Side chain choices in a minibinder against an Aha1-like domain

A surface that mixes exposed hydrophobic side chains with charged ones sets a binder two tasks at once: it has to cover the greasy parts, and it has to leave each nearby charge either a partner or access to water. Here that surface is a mostly helical face of Activator of Hsp90 ATPase homologue 1/2-like C-terminal domain-containing protein.

The target sequence is: MYVVLDRIFRAPIEEVWSYFSRSPRLAQWIGEYTGTPSTGAVRFRMNQEGENAEWENVAILLCDAPHRLHVDVGRSLCALVMYVHLTEASGNTTVTFGQRMQSLSEEEANMGVGWDFYLDRLVAAHDDKTPPDWLEHYKTLCRELDHDLRAERLSAQQRR

The starting minibinder, 64 residues long, is: MLTREELIAITVMFFASPGKRKKAEEIAKKHAKSEEEYKEILKEADELLRFYRKKQGLDVPSNN

Here is the predicted structure of the unmutated complex.
């Protein structure tokens, strides 16, 4: 089972691809890398996890620019295999992000919420807006939930 | 000083991070005013995450 998330950009595919392939642009929304991708691996560091984030080895399993990037992040207990696919149609570029889930645990499913946050940061960075921090993102999610949850509870009470 | 809202937000952030659930529980337990507030913070964080897992189709198979 996979986590799959989409975002649509009004931009050419090569411009959108540069937010994944060029370290300074990647750093605007998630983190930076060093090294040469053509060697099959880079060193990557998250910039939203605090000042002491560790450099991690990232294996590049597939890079078919500007359409597909598959990576394996060697984290402690298991590899995290993720993919990014870009398609272009009618002046728009669709980014599809996917992460393989090894189980249906709540912990793995919750990582999709985290990636939803980072993809919103990507959209903001591309649009020349300040990417949201986590508290701002959380407040937006809470506003969406309050409306839906309240309506659900009222409907259940009225049906009794 | 962390507000109740900030504490819930931090809990959600760590619940959404691989291997960070115990850290979130420790922080919530340290800063909550009571055992009841601690339980409420965890419950609210779990409810928000269930809502967004449902929106993402992670609790049921996707149609596509």
């Amino acid at each position: 089972m996979y986590v799959v998330l989409d975002r649509i950009f009004r931009a050419p595919i090569e411009e959108v691809w540069s937010y994944f392939s060029r370290s300074p642009r990647l750093a605007q929304w998630i983190g930076e890398y060093t090294g040469t991708p053509s060697t099959g691996a880079v060193r990557f560091r998250m910039n939203q996890e605090g000042e002491n984030a560790e450099w991690e080895n990232v294996a590049i399993l597939l890079c078919d620019a500007p359409h597909r990037l598959h990576v394996d992040v060697g984290r402690s207990l298991c590899a995290l295999v993720m993919y990014v696919h870009l398609t272009e149609a009618s002046g728009n570029t669709t980014v599809t992000f996917g992460q393989r889930m090894q189980s249906l645990s709540e912990e793995e499913a919750n990582m999709g919420v985290g990636w939803d946050f980072y993809l919103d940061r990507l959209v903001a960075a591309h649009d020349d807006k300040t990417p949201p921090d986590w508290l701002e993102h959380y407040k937006t999610l809470c506003r969406e939930l309050d409306h839906d949850l309240r309506a659900e509870r009222l409907s259940a009470q009225q049906r009794r | 000083m962390l507000t109740r809202e900030e504490l819930i937000a931090i809990t959600v952030m760590f619940f959404a991070s691989p291997g960070k659930r115990k850290k979130a529980e420790e922080i919530a337990k340290k800063h909550a005013k009571s055992e009841e507030e601690y339980k409420e913070i965890l419950k609210e964080a779990d409810e928000l995450l269930r809502f967004y897992r449902k929106k993402q189709g992670l609790d049921v198979p996707s149609n596509n």

All structures and effects on binding described here are computed rather than measured, with designs compared by how a model scores their interfaces.

At the start, the binder lays helix 1 across target Trp134 and Tyr138. Its helix 3 covers target Val113, Leu141 and Leu145 and makes salt bridges to target Glu106, Glu144 and Arg153. Each design makes one swap in the current lead, meaning the best sequence so far, and is compared with it.

The first design changes binder Leu49 to Gln, in helix 3, and predicted affinity is lower. The leucine rests against target Asn110 and Val113, whereas with glutamine the binder cannot be placed reliably. An amide is probably a poor substitute for hydrocarbon beside a valine, though there is no trustworthy structure to check that against.

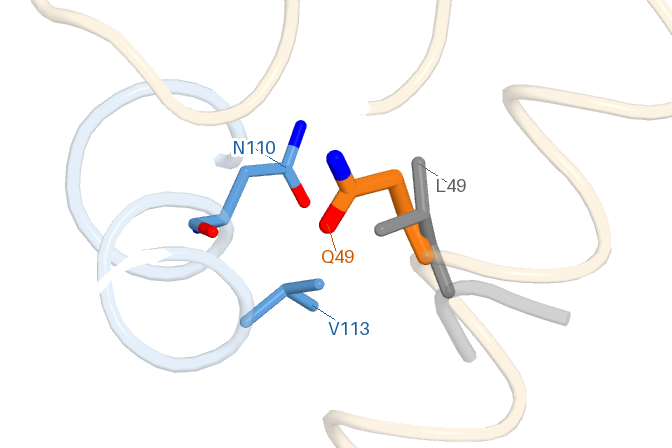
Binder Leu49 to Gln, with the old side chain in gray, the new one in orange, and target Asn110 and Val113 in blue. The close-ups each come from a single predicted structure, whose polar contacts are dashed; the text follows the consensus of the predictions, so the two can differ.

Swapping binder Ala16 to Val, in helix 1, leaves the modelled interaction about as strong as before. Alanine only grazes the target around Asn110 and Gly114, while the larger valine settles against both and reaches target Trp134. The added contact brings no clear benefit, so alanine stays.

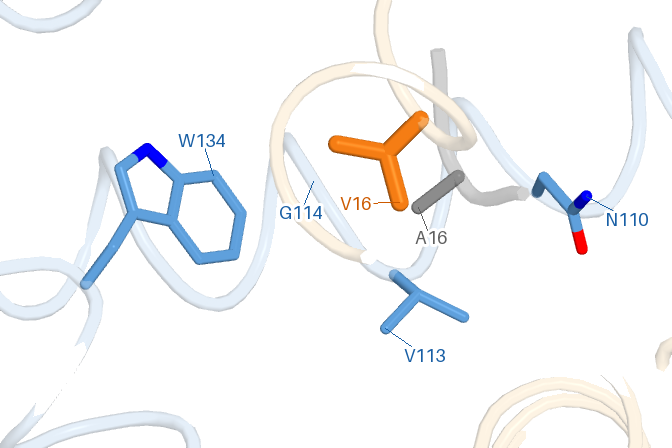
Binder Ala16 to Val, with target Asn110, Val113, Gly114 and Trp134.

With binder Arg53 to Trp, in helix 3, predicted affinity is essentially unchanged. Arginine lies along target Glu106 and Ala109, forming a salt bridge to the glutamate and a hydrogen bond to target Asn110. Tryptophan gives up the charge pair but touches all three residues and still hydrogen bonds to the asparagine. The swap is not kept.

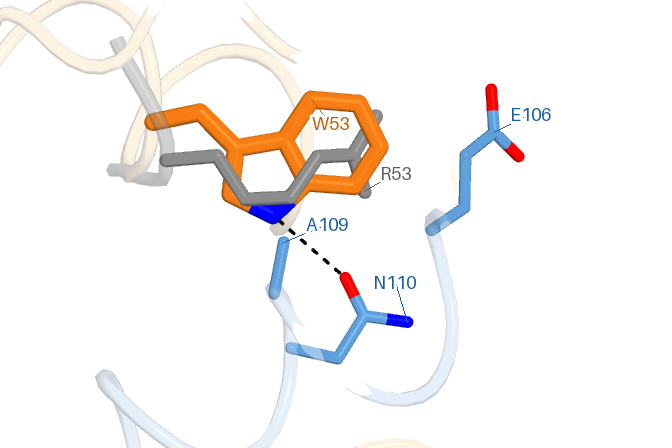
Binder Arg53 to Trp beside target Glu106, Ala109 and Asn110.

Binder Arg53 to Val also comes out level by the score. Valine retains only the contact with target Ala109, so the arginine's salt bridge and hydrogen bond seem to add little net value here. The starting sequence remains the current lead.

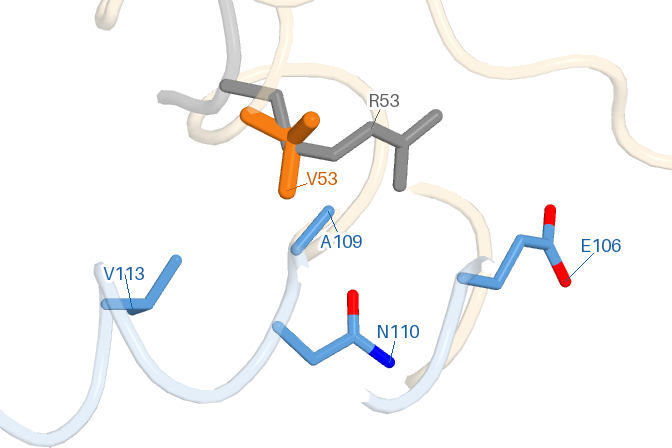
Binder Arg53 to Val, with target Glu106, Ala109, Asn110 and Val113.

The design that changes binder Leu49 to Lys is predicted to bind far worse. As with glutamine, no dependable model of the complex emerges. The leucine's place against target Asn110 and Val113 likely suits a nonpolar group, and partly burying a charge there would be costly.

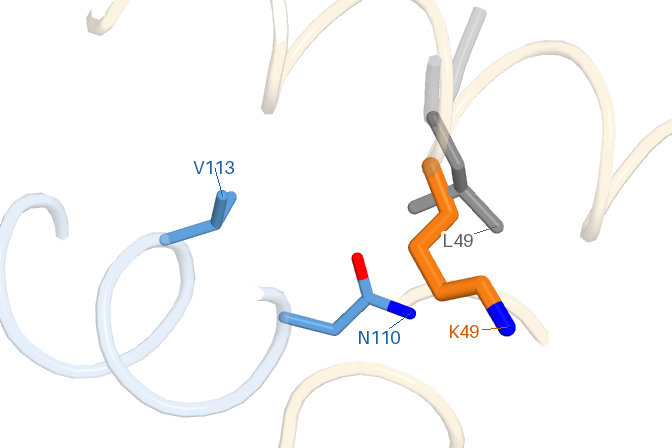
Binder Leu49 to Lys near target Asn110 and Val113.

Changing binder Gln56 to Lys, late in helix 3, makes the modelled interaction stronger. Glutamine brushes target Leu5 and Asp116, and lysine makes only light contact with the aspartate. Opposite charges attract without tight packing, which may account for the gain, and binder Tyr52 now leans on the same aspartate. This design becomes the current lead.

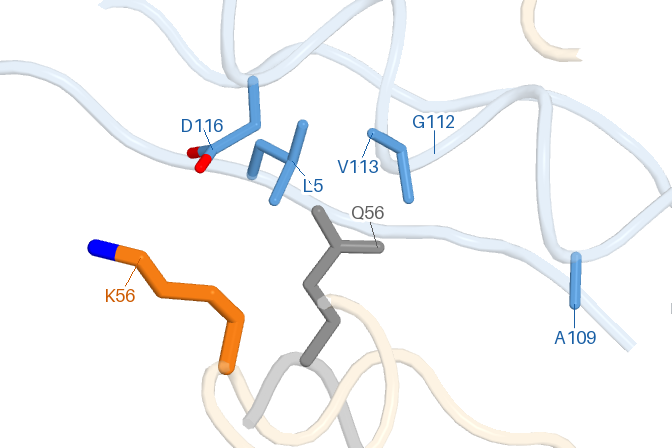
Binder Gln56 to Lys, with target Leu5, Ala109, Gly112, Val113 and Asp116.

On this background, binder Arg53 to Trp is inferior by the score. The indole now contacts only target Ala109, without the arginine's links to target Glu106, Asn110 and Val113, and binder Tyr52 loses contact with target His137. Since valine got by earlier on equally little contact, the local losses are an incomplete explanation. The effect of a swap can depend on the rest of the sequence.

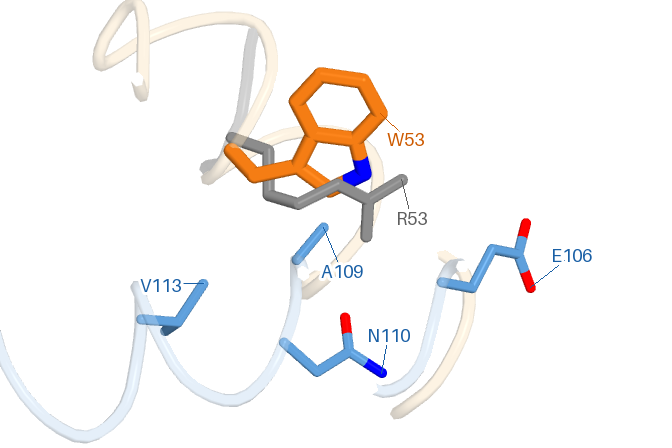
Binder Arg53 to Trp among target Glu106, Ala109, Asn110 and Val113.

Binder Glu44 to Tyr, in helix 3, gives higher predicted affinity. The glutamate has no consistent partner, whereas tyrosine lies against target Asp146 and hydrogen bonds to it. A neutral donor plausibly suits that carboxylate better than another acid does. The binder also shifts: its Glu5 and Ile8 leave target Tyr138, its Glu5 pairs with target Arg143, and its Ala9 and Ile10 meet target Lys139 and Trp134, respectively. The current lead now carries Tyr44 and Lys56.

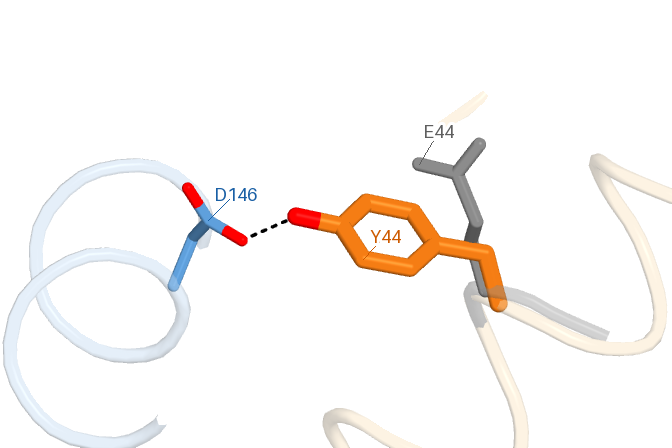
Binder Glu44 to Tyr beside target Asp146, with the old binder superimposed on the new pose.

When binder Lys56 goes back to Gln, predicted affinity is much lower. In the current lead the lysine makes a full salt bridge with target Asp116, while glutamine merely skims that residue and target Leu5. The binder moves as well, breaking the pair between its Glu5 and target Arg143. Both directions of this swap argue for a positive charge here.

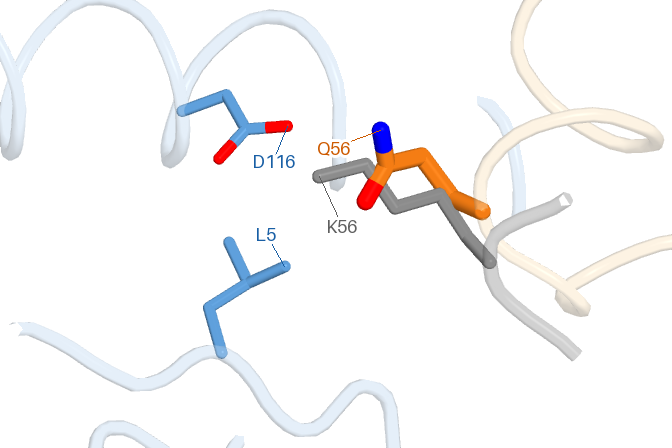
Binder Lys56 to Gln, with target Leu5 and Asp116.

A design with binder Leu48 to Ser, in helix 3, is predicted to bind about equally well. Leucine covers target Cys142, Leu145 and Asp146, a surface that serine hardly reaches. The binder resettles so that its Tyr44 contacts target Cys142 and hydrogen bonds to that residue's backbone, perhaps making up the loss. Leucine is retained.

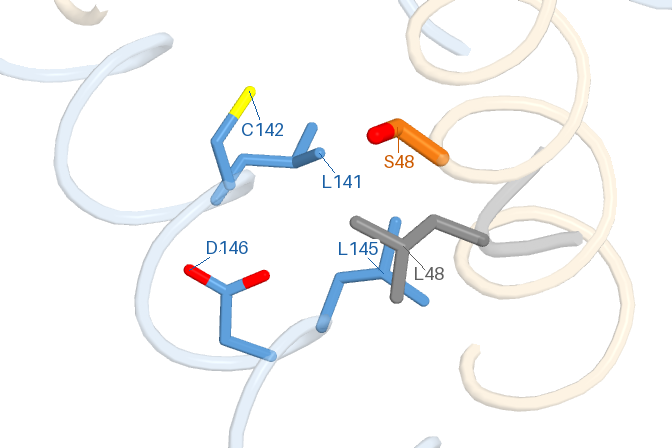
Binder Leu48 to Ser facing target Leu141, Cys142, Leu145 and Asp146.

Binder Leu58 to Asp, in the loop after helix 3, makes the modelled interaction much weaker. Leucine sits against Val3 on a target strand, but aspartate finds no lasting contact, and helix 1 loses several partners as the binder shifts. The leucine may act as a hydrophobic anchor for the tail, a job for which a carboxylate is badly suited.

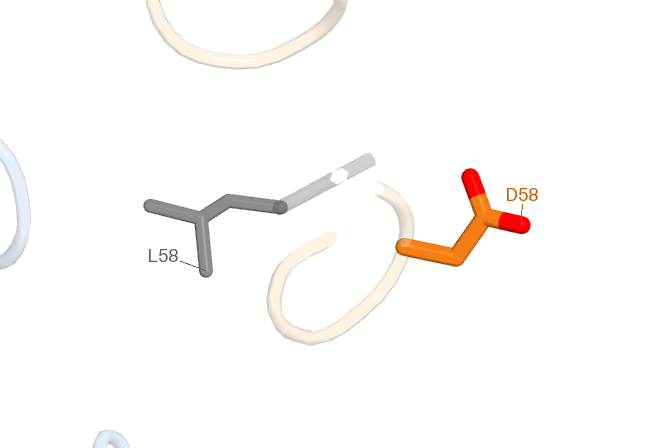
Binder Leu58 to Asp, with the old binder overlaid on the new pose and no target residue near enough to draw.

In helix 1, binder Phe15 to Tyr is far inferior by the score. Either ring only just reaches target Asn110, and tyrosine also grazes target Glu107, so direct contacts do not explain the size of the effect. The added hydroxyl may disturb how the binder sits, since the pose changes and binder Glu5 again parts from target Arg143.

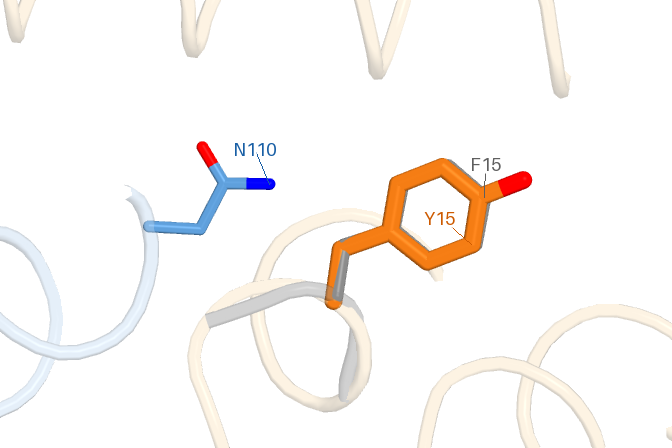
Binder Phe15 to Tyr near target Asn110, with the old binder superimposed on the new pose.

Predicted affinity is much lower for binder Leu49 to Tyr. The ring keeps the leucine's contact with target Asn110 and adds target Val113, but the binder shifts and its Ala16 loses both of those residues. Taken with glutamine and lysine, this suggests a position that needs a nonpolar side chain of moderate size.

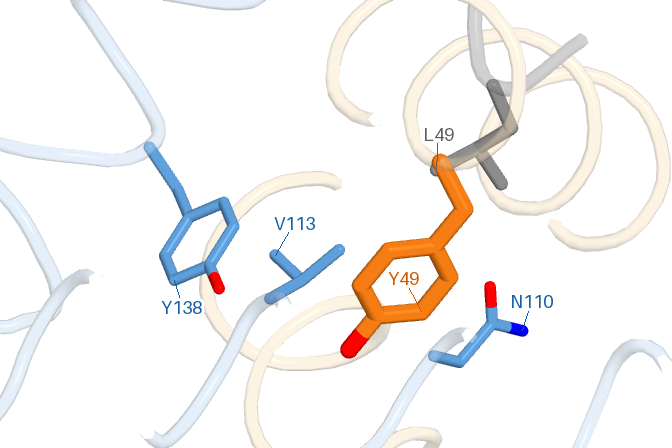
Binder Leu49 to Tyr, with target Asn110, Val113 and Tyr138.

Changing binder Val12 to Thr, in helix 1, makes little difference to predicted binding. Valine touches target Tyr138 and Cys142, and the similarly shaped threonine holds on to the tyrosine alone. In the adjusted pose binder Lys20 gains a salt bridge to target Glu49, which may offset the lost packing. The current lead keeps valine.

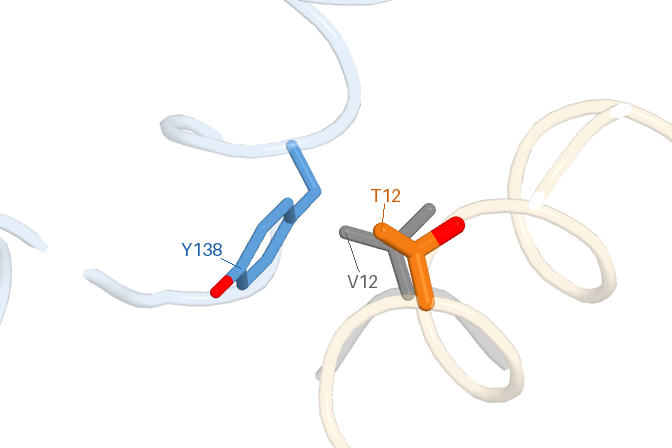
Binder Val12 to Thr beside target Tyr138, with the old binder overlaid on the new pose.

With binder Glu47 to Ser, in helix 3, the modelled interaction gets far weaker. Glutamate runs along target Leu149 and ends in a salt bridge with target Arg153. Serine, short and uncharged, does neither, and the binder slips into a different position. This charge pair probably helps hold helix 3 in register.

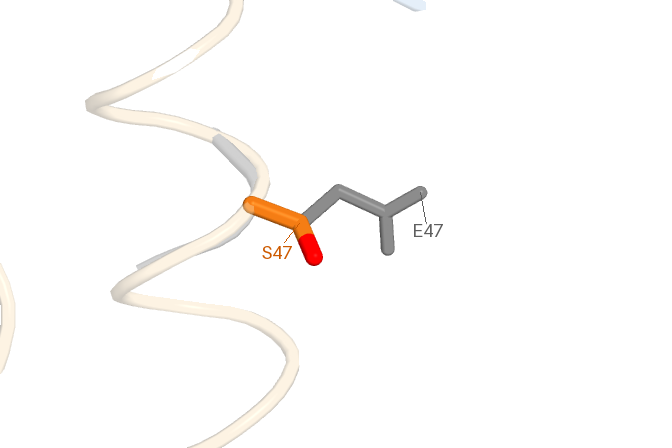
Binder Glu47 to Ser, with the old binder superimposed on the new pose and no target residue close enough to show.

The design carrying binder Leu48 to Ile is predicted to bind much worse. The side chain trades target Cys142, Leu145 and Asp146 for target Tyr138 and Leu141, while binder Glu5 loses target Arg143 and binder Ile10 loses target Trp134. Because serine is tolerated, lost hydrophobic contact is unlikely to be the whole cause. Isoleucine branches next to the backbone, and that shape may steer the helix into a less favorable position.

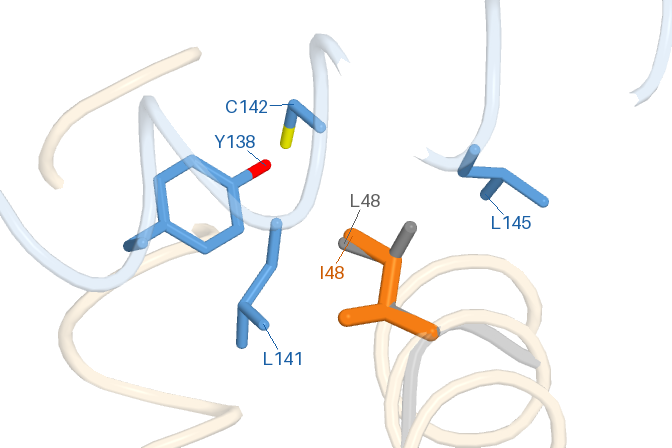
Binder Leu48 to Ile, with target Tyr138, Leu141, Cys142 and Leu145.

Binder Arg53 to His roughly ties with the current lead by the score. Histidine preserves the packing against target Glu106 and Ala109 and the hydrogen bond to target Asn110. Binder Arg50 takes over the salt bridge to the glutamate, which may cushion the change. The swap is not carried forward.

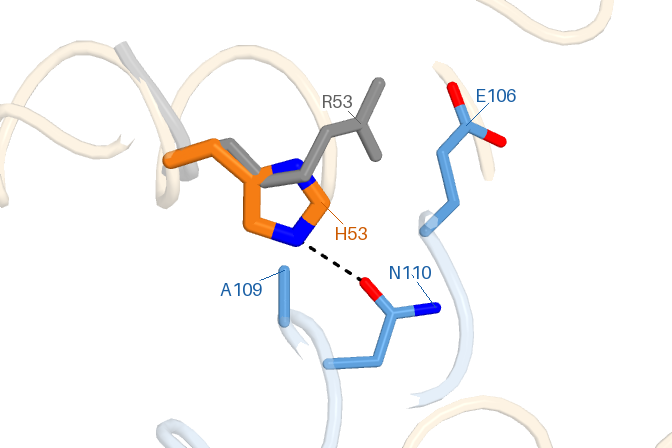
Binder Arg53 to His beside target Glu106, Ala109 and Asn110.

Swapping binder Glu6 to Asp, in helix 1, makes the modelled interaction stronger. Glutamate lies against target Leu135 and Lys139 without forming a charge pair, whereas aspartate makes a salt bridge to the lysine. The charge is the same, so the benefit presumably comes from the shorter side chain placing its carboxylate better. This swap is kept.

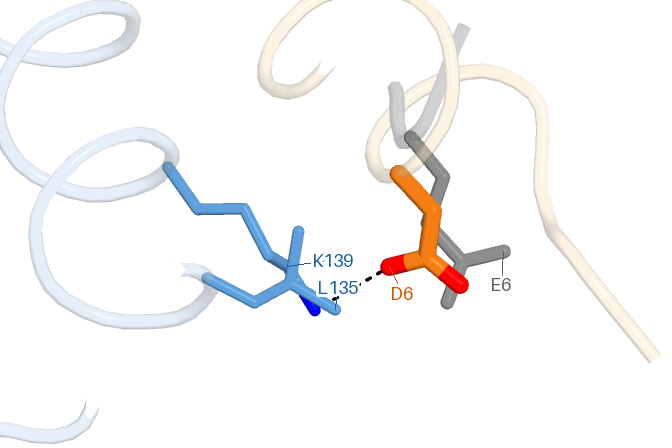
Binder Glu6 to Asp, with target Leu135 and Lys139.

The best design of the series combines Glu6 to Asp, Glu44 to Tyr and Gln56 to Lys. It is predicted to bind far better than the start, and its interface is modelled with confidence.

Its sequence is: MLTREDLIAITVMFFASPGKRKKAEEIAKKHAKSEEEYKEILKYADELLRFYRKKKGLDVPSNN

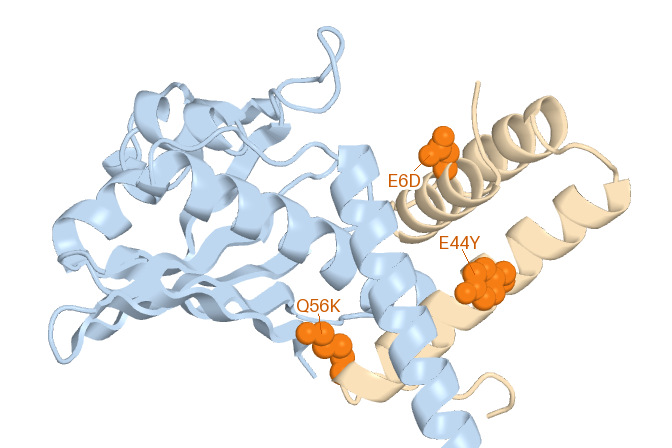
The whole final complex, with the target in pale blue, the binder in pale orange, and binder Asp6, Tyr44 and Lys56 as orange spheres.

The predictions favor a binder that surrounds its nonpolar contacts with well-placed partners for the target's charges. On helix 1, that means binder Glu5 and Asp6 facing target Arg143 and Lys139, while binder Ala9, Ile10 and Met13 cover the aromatic patch of target Trp134 and Tyr138. On helix 3, it means a tyrosine at position 44 for target Asp146, a glutamate at 47 for target Arg153, and a lysine at 56 near target Asp116, although that last salt bridge is not a steady feature of the final model.

Among the binder's nonpolar positions, the predictions favor leucine at 49 and 58 and phenylalanine at 15. There is more freedom at 12, which accepts threonine, and at 16, which accepts valine in the starting sequence. Position 53 tolerates several side chains, though tryptophan is disfavored in the Lys56 design, and position 48 takes leucine or serine.

The changes to avoid are polar or bulky groups at binder position 49, an acid at 58, a ring hydroxyl at 15, isoleucine at 48, and loss of the charge at 47 or 56. Several of the largest predicted losses share one pattern, in which binder Glu5 leaves target Arg143 and helix 1 returns to contacts it made at the start. A swap against this target is therefore best judged by how both helices sit afterward, as well as by what the new side chain touches.